# Fitting a minibinder to a tetratricopeptide repeat protein

The binder covers a largely helical surface of a tetratricopeptide repeat protein from the Sinorhizobium/Ensifer group. Acidic side chains and several lysines lie among hydrophobic patches of leucine, methionine and phenylalanine.

Target sequence, possibly one domain of the protein: MGEQGDTATEFSLNQKAAAAGNILAAYNLAVSYRDGMGTPVNGKLAIEWFERASLAGDDVAAFNLAVILDEGKLVAEDNGRAAKFYRLAADRGNVDAMVNLGLMLENGEGTAKDLPAARAMFRKAANEGDAFAGKKLAELTADETFQTAMLGKTSRIIK

Starting binder, with 65 residues in three helices: MKFNGKEIRLRALKRELRKAIKQYEELKKLKKEDPELYEEISKIQSFKSLKERIEFTIKEIKKLE

The two are predicted to dock like this:
Amino acid sequence: MGEQGDTATEFSLNQKAAAAGNILAAYNLAVSYRDGMGTPVNGKLAIEWFERASLAGDDVAAFNLAVILDEGKLVAEDNGRAAKFYRLAADRGNVDAMVNLGLMLENGEGTAKDLPAARAMFRKAANEGDAFAGKKLAELTADETFQTAMLGKTSRIIK
Amino acid sequence: MKFNGKEIRLRALKRELRKAIKQYEELKKLKKEDPELYEEISKIQSFKSLKERIEFTIKEIKKLE
Repeated sequence: MGEQGDTATEFSLNQKAAAAGNILAAYNLAVSYRDGMGTPVNGKLAIEWFERASLAGDDVAAFNLAVILDEGKLVAEDNGRAAKFYRLAADRGNVDAMVNLGLMLENGEGTAKDLPAARAMFRKAANEGDAFAGKKLAELTADETFQTAMLGKTSRIIK
Repeated sequence: MKFNGKEIRLRALKRELRKAIKQYEELKKLKKEDPELYEEISKIQSFKSLKERIEFTIKEIKKLE
């Protein structure tokens, strides 16, 4: 059982532990199905096991589930469900989920476009030290002012 | 474990790049057509600040690609 077949051995161990209710093993099993580690790739089973770990409070599992749904590579893209699981992960303190939900709200992906809500998510992530979120917050403020001023120009030109 | 949110961020950065370039061109047009309004807007979004946003965004895209 040495180095050769290590992923197959690990997969088998995670299957047994997950069946016994081990949440870390459920997470690892989901990763194995997502990446084809010791088992063929299976997007449906990856989602099911990530969802099990997510229900147990694992914010990283909720985040990874949302990524699978957002990408549409292992399963059909479902941005609506992706946004919901990003929100679940964000509510549990997952900073990457705060950022990704903010981006979806900013652009109306899987949810209605909602700039105030996007700003709130970016502010929350920035308060946790996320530099990307801090820059998004500044950009949204500058963009809003720019758009308002340009709309005033357009209103003057287009009666 | 790899950072699994890379694609949504890359998509967002490419969208930001297009937006910043568009704002730069709009600001350039505004400077010709309405210099008074240009001076007001440039206090918030100058050519310098837009160039910095574009350069930063390109750098971030390269990190993820």

Every structure and outcome here comes from computation, with nothing measured in an assay. Mutations are always in the binder, and each mutant is built from and compared with the working design, the best so far.

## The first helix and its neighbours

The E7R/R15Y mutant is predicted to be a much weaker binder than the working design. In helix 1, E7 forms a salt bridge with the target's K73, despite lying near the like-charged E71, while R15 pairs with target E109 and hydrogen-bonds to N107. Neither replacement can make the same ion pair, although the mutant has no reliable pose in which to check its contacts.

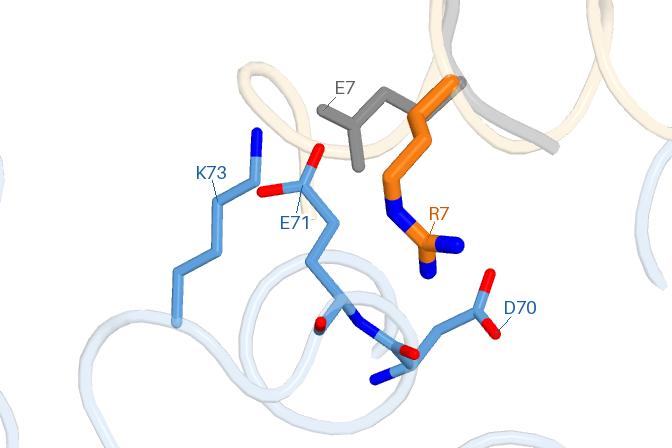
E7R, laid onto the earlier pose near target D70, E71 and K73, with the old side chain gray, the new one orange and target residues blue. The close-ups each come from a single predicted structure, whose polar contacts are dashed; some don't hold up in repeat predictions, and the text doesn't count them.

Versus the working design, F3Y/R11Y/I44V is predicted to be the weaker binder. Loop residue F3 grazes the target's F63, I44 in helix 2 rests on T145, and R11 bridges D70 and E109. The new placement is uncertain, but an uncharged tyrosine cannot replace those salt bridges.

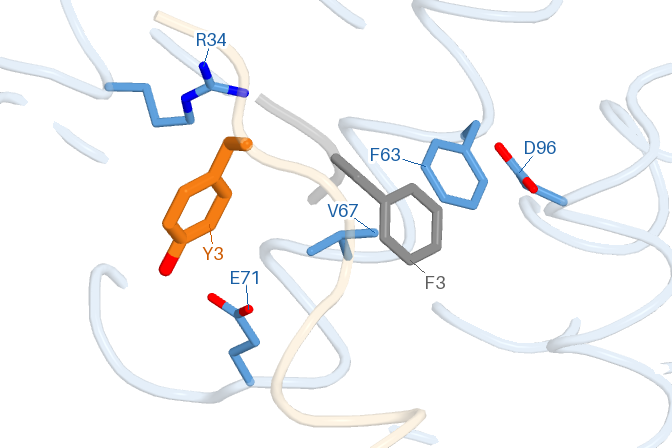
F3Y, laid onto the earlier pose near target R34, F63, V67, E71 and D96.

In the modelled complex, M1Q/L30R/F56Y binds less favorably. Originally M1 brushes the target's R34, while L30 in helix 1 and F56 in helix 3 lie against target K153 and K135. Arginine beside K153 could be repelled, though no dependable pose supports that guess.

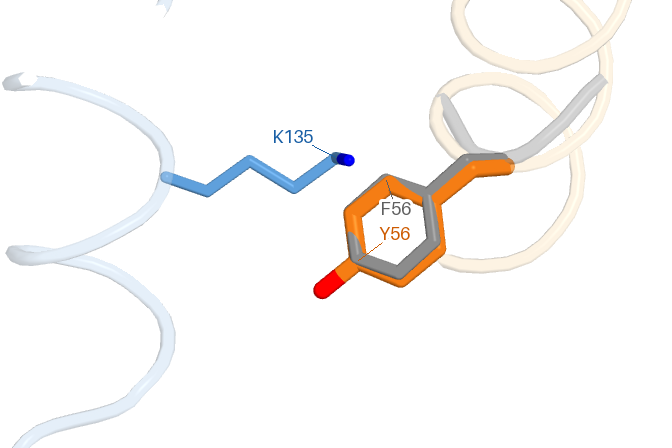
F56Y, laid onto the earlier pose beside target K135.

Carrying L13N, L27M and R53L, the binder is expected to attach far less firmly. L13 sits on the target's F132, L27 skims F146, and R53 in helix 3 lies along E139 and pairs with D143. The mutant cannot be placed with confidence, but making a greasy contact polar and a charged contact greasy could both be costly.

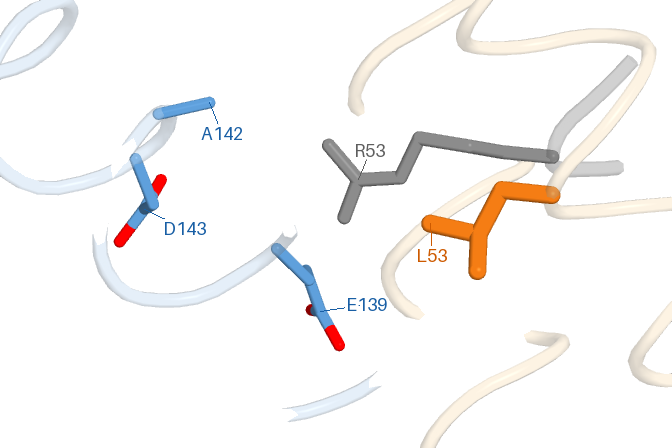
R53L with target E139, A142 and D143.

The R9H/E16R/Q45R form grips the target less tightly in the prediction. R9 pairs with the target's D96 and covers V99 and L103, E16 faces E139 and D143, and loop residue Q45 touches A142 and F146. The new contacts are unresolved; histidine, shorter and mostly neutral, may be a poor substitute for R9.

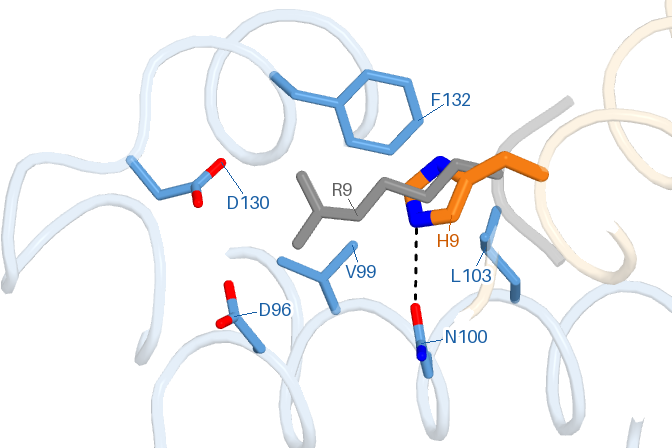
R9H with target D96, V99, N100, L103, D130 and F132.

The M1R/F3E mutant is computed to be a weaker binder. Both mutations put charges into the N-terminal loop, where M1 and F3 only brush the target's R34 and F63. Such light contacts do not explain the loss, and the new pose is uncertain.

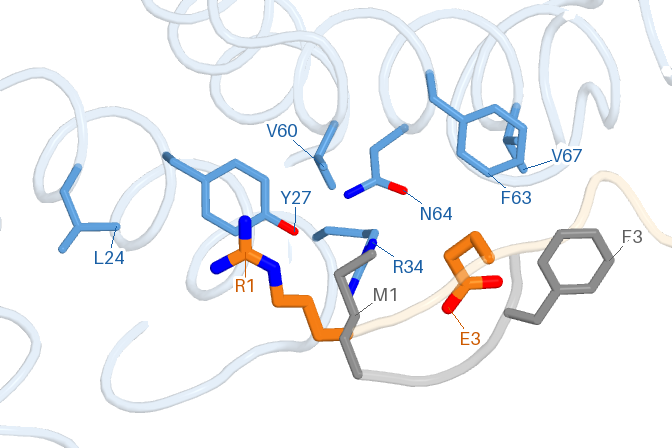
F3E and M1R with target residues including R34, F63, N64 and V67.

## The surface from K136 to M150

Versus the working design, D34E/I41L is predicted to be much the weaker binder. D34, in a binder loop, has no lasting target contact, whereas I41 in helix 2 nestles against the target's F146, A149 and M150. Leucine branches farther from the backbone and may fit poorly, but there is no trustworthy pose to confirm it.

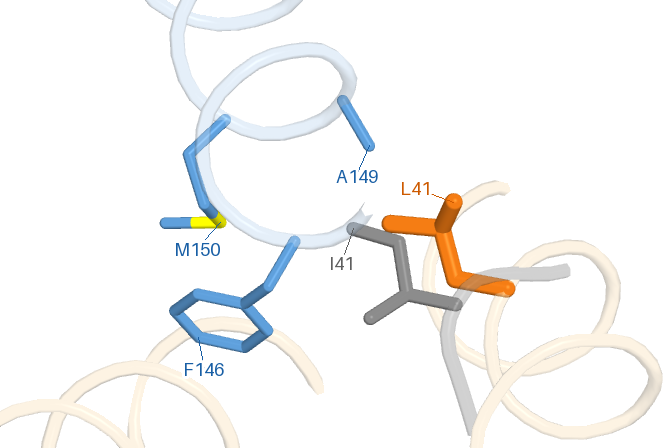
I41L, laid onto the earlier pose near target F146, A149 and M150.

In the model, E16R/D34E binds less favorably. Arginine might seem a natural way to relieve E16's repulsion from the target's E139 and D143, yet the mutant finds no convincing placement. The positive K136 of the target is also close, which may complicate a charge reversal.

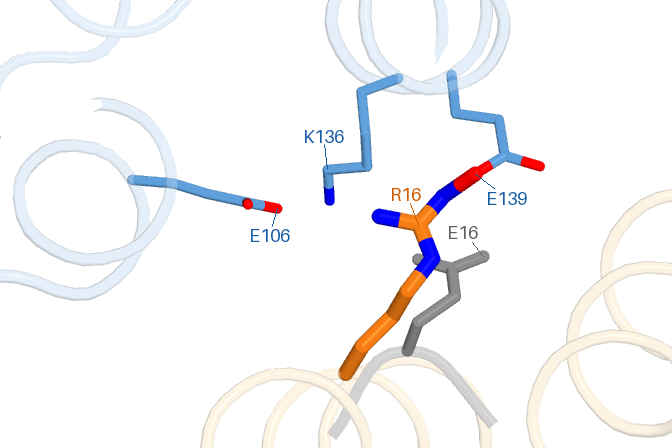
E16R with target E106, K136 and E139.

Carrying E16Q, A20I and Q45M, the binder is expected to attach far more firmly, and this mutant becomes the working design. Q16 sheds the negative charge, stays against the target's E139 and hydrogen-bonds to K136. I20 reaches E139, where alanine had no steady contact, and M45 lies on T145 and F146. The binder's G5 also gains a backbone hydrogen bond to target N100, although K19 loses its salt bridge to E106. Less repulsion and added nonpolar packing plausibly contribute, but no single mutation can claim the gain.

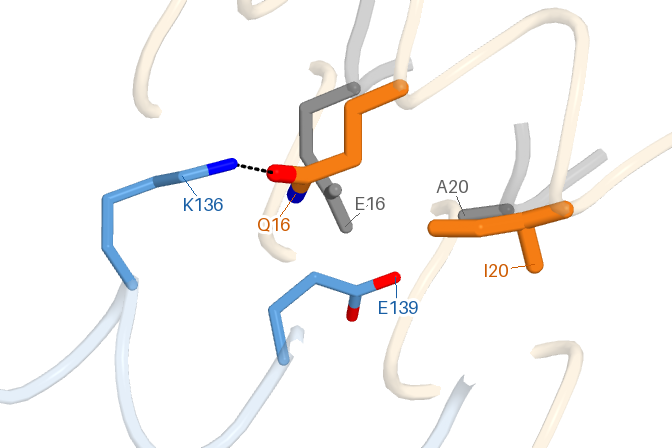
E16Q and A20I with target K136 and E139.

## The charged flanks and the F132 patch

The E7G/R15E/L37H form is predicted to grip about as tightly as the working design, which is kept. Binder positions 7 and 15 give up their salt bridges to the target's K73 and E109, while H37 in helix 2 rests on K153 as leucine did. Those bridges may be dispensable, or their loss may be offset by histidine or by relief of the repulsion from target E71.

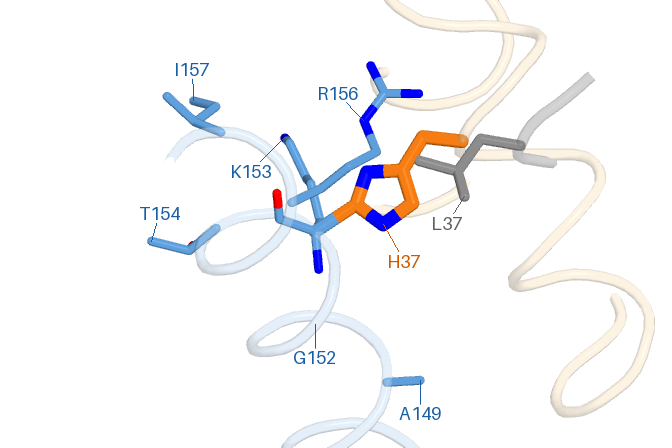
L37H with target residues including A149, K153, R156 and I157.

The R11A/F56L mutant is predicted to be a much weaker binder. A11 cannot bridge the target's D70 and E109, and L56 no longer lies against K135. Both smaller side chains lose steady contact with the target, and either could account for the drop.

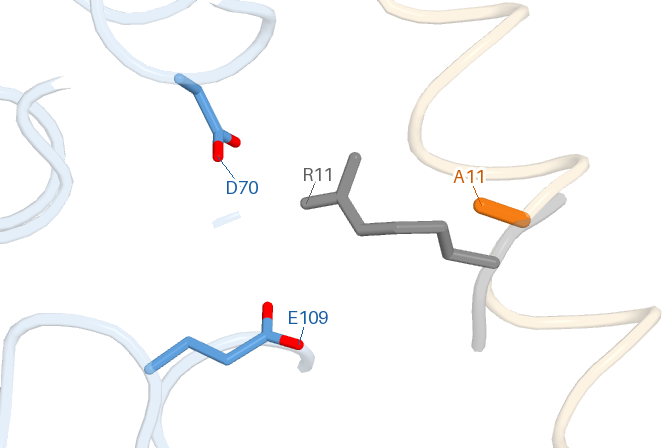
R11A with target D70 and E109.

Versus the working design, G5I/L13I/L30W is computed to be far weaker. G5 supplies the backbone bond to the target's N100, L13 covers F132, and L30 now just reaches M150. Isoleucine could restrict the glycine loop or fit F132 differently, and tryptophan adds bulk, but the pose is too uncertain to tell.

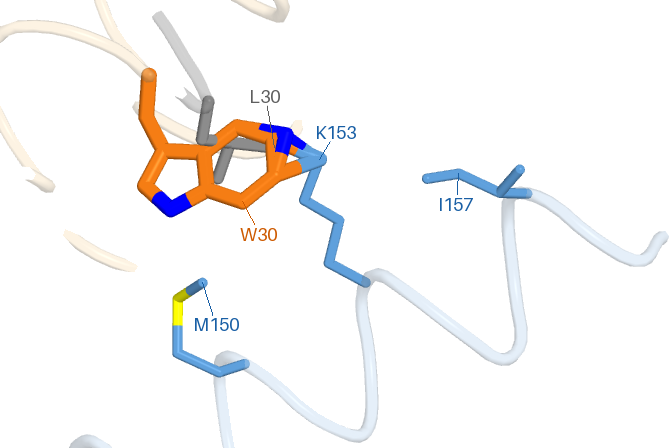
L30W with target M150, K153 and I157.

In the modelled complex, L13A/L37I binds much less favorably. I37 keeps leucine's contact with the target's K153, but A13 falls short of F132. The binder's Q16 and I20 also lose their hold on target K136 and E139, respectively, suggesting that L13 helps seat helix 1.

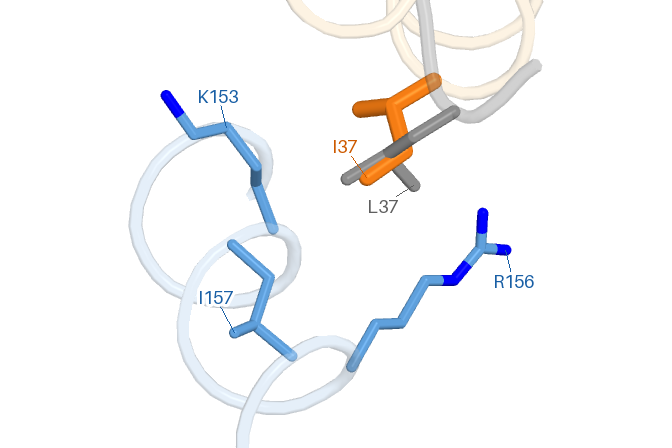
L37I with target K153, R156 and I157.

Carrying K6R, R11E and L37P, the binder is expected to attach less firmly. Position 6 loses a faint contact with the target's E71, while P37 touches K153 and I157. E11 cannot pair with the acidic D70 and E109, and the bond from binder G5 to target N100 disappears. The charge reversal is a likely cost, though proline may also disturb helix 2.

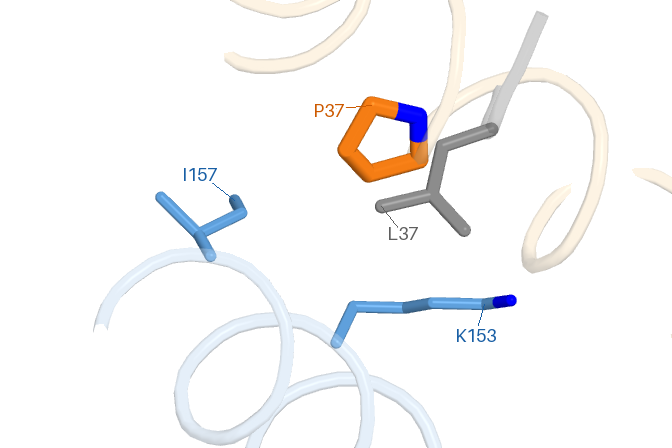
L37P with target K153 and I157.

The F3K/Q16R form grips much less tightly in the prediction. F3 packs against the target's R34 and L74 in the working design, whereas K3 only skims the surface. R16 forms salt bridges with target E106, E139 and D143, but trades the hydrogen bond to K136 for a like-charge encounter, and binder I20 leaves E139. Added salt bridges do not guarantee a better design.

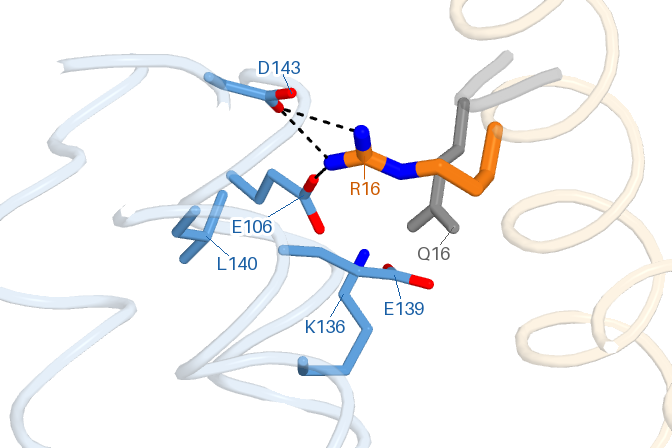
Q16R with target E106, K136, E139, L140 and D143.

The E7R/Q16E/F56L mutant is predicted to be a much weaker binder. R7 exchanges the target's K73 for E77 and the backbone of D70, while binder R11 loses its bridge to D70. E16 pairs with target K136 but faces the acidic E106, E139 and D143, and L56 again misses K135. Either charge at position 16 thus meets a like charge, which may be why neutral glutamine suits it.

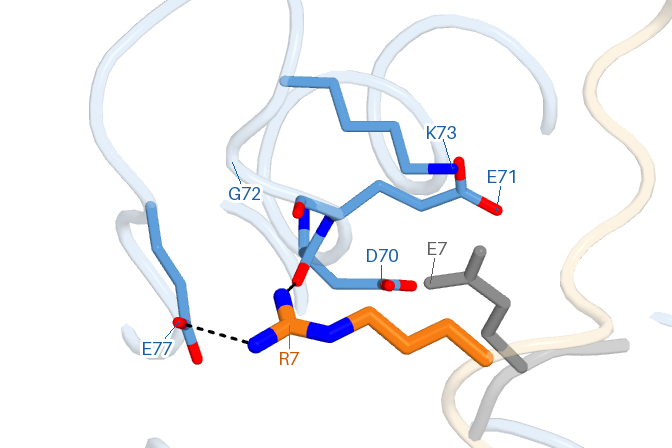
E7R with target D70, E71, G72, K73 and E77.

## Contacts along the first and second helices

Versus the working design, R15K/L37H is predicted to be the stronger binder, and it takes over that role. K15 keeps the salt bridge to the target's E109 but no longer leans on N107, and H37 replaces leucine against K153. These contacts do not explain the gain. L37H also appeared in the mutant that tied, consistent with this position accepting a polar ring.

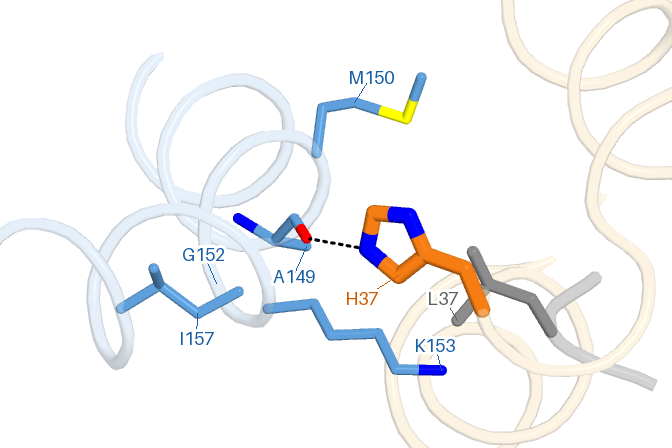
L37H with target A149, M150, G152, K153 and I157.

In the model, R9F/E60D binds less favorably. F9 preserves arginine's packing on the target's V99, L103 and F132, but cannot make its salt bridge to D96 or hydrogen bond to N100. In helix 3, the shorter D60 still pairs with target K135 but stops packing against it. Both positions apparently benefit from a long chain with a charged tip, though their effects are not separated.

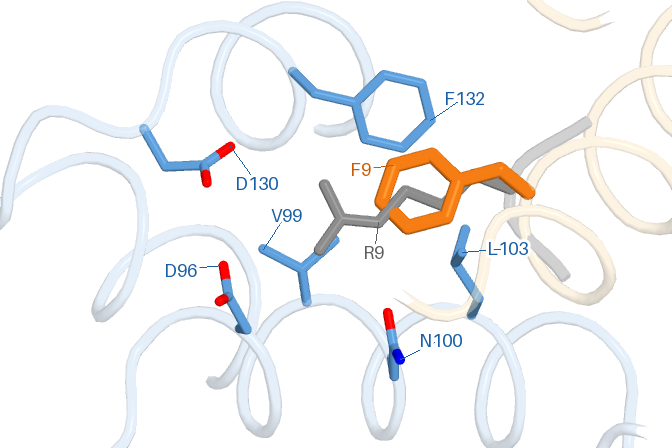
R9F with target D96, V99, N100, L103, D130 and F132.

Carrying I41V, the binder is expected to attach more firmly, and the mutation is kept. Valine holds the same contacts with the target's A149 and M150, while binder I44 now reaches A149 and M45 reaches A142. Removing one carbon probably lets helix 2 settle more snugly. This fits the poor showing of the mutant containing I41L, and here the gain belongs to a single mutation.

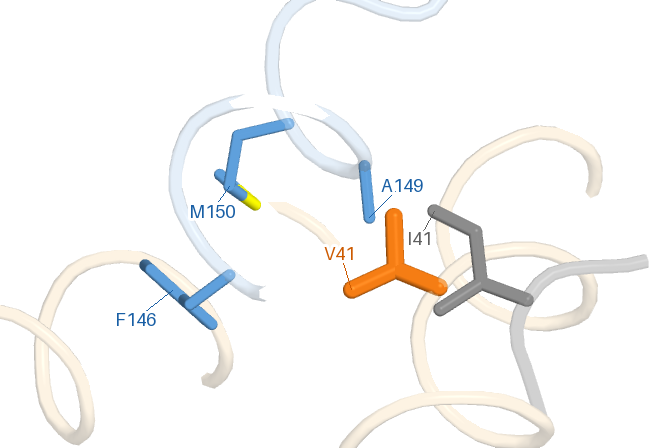
I41V with target F146, A149 and M150.

## What the target wants

The best design carries R15K, E16Q, A20I, L37H, I41V and Q45M. It has a confidently modelled interface and is predicted to bind far better than the start.

Final binder sequence: MKFNGKEIRLRALKKQLRKIIKQYEELKKLKKEDPEHYEEVSKIMSFKSLKERIEFTIKEIKKLE

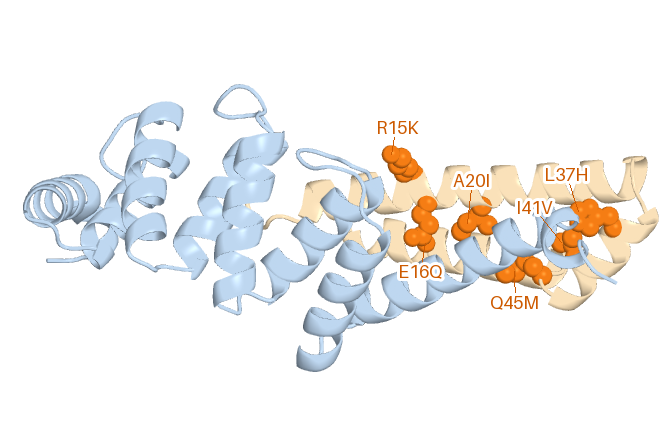
The final complex, with the target pale blue, the binder pale orange and side chains that differ from the start as orange spheres.

The predictions favor a first helix that combines long basic side chains with nonpolar packing: R9 reaching the target's D96 and N100, R11 bridging D70 and E109, I8 against L103 and M104, and L13 on F132. Farther along, they favor neutral, hydrogen-bonding Q16 between the target's K136 and E139, with hydrophobic I20 beside it.

On the target's A142, F146, A149 and M150 patch, the favored binder residues are a compact valine at 41 and a flexible methionine at 45. H37 borders this patch, hydrogen-bonding to the target's A149 backbone in the final model, and K15 is accepted on helix 1. The binder's aromatic F3 and F56 are worth retaining against target L74 and K135, as is G5 beside N100.

The predictions argue against a charge at binder position 16, removing the arginine at 9 or 11, replacing L13 or F56, and putting arginine at 7 or leucine at 41. Only I41V was tested alone, so the other preferences are inferences from mutations made in combination.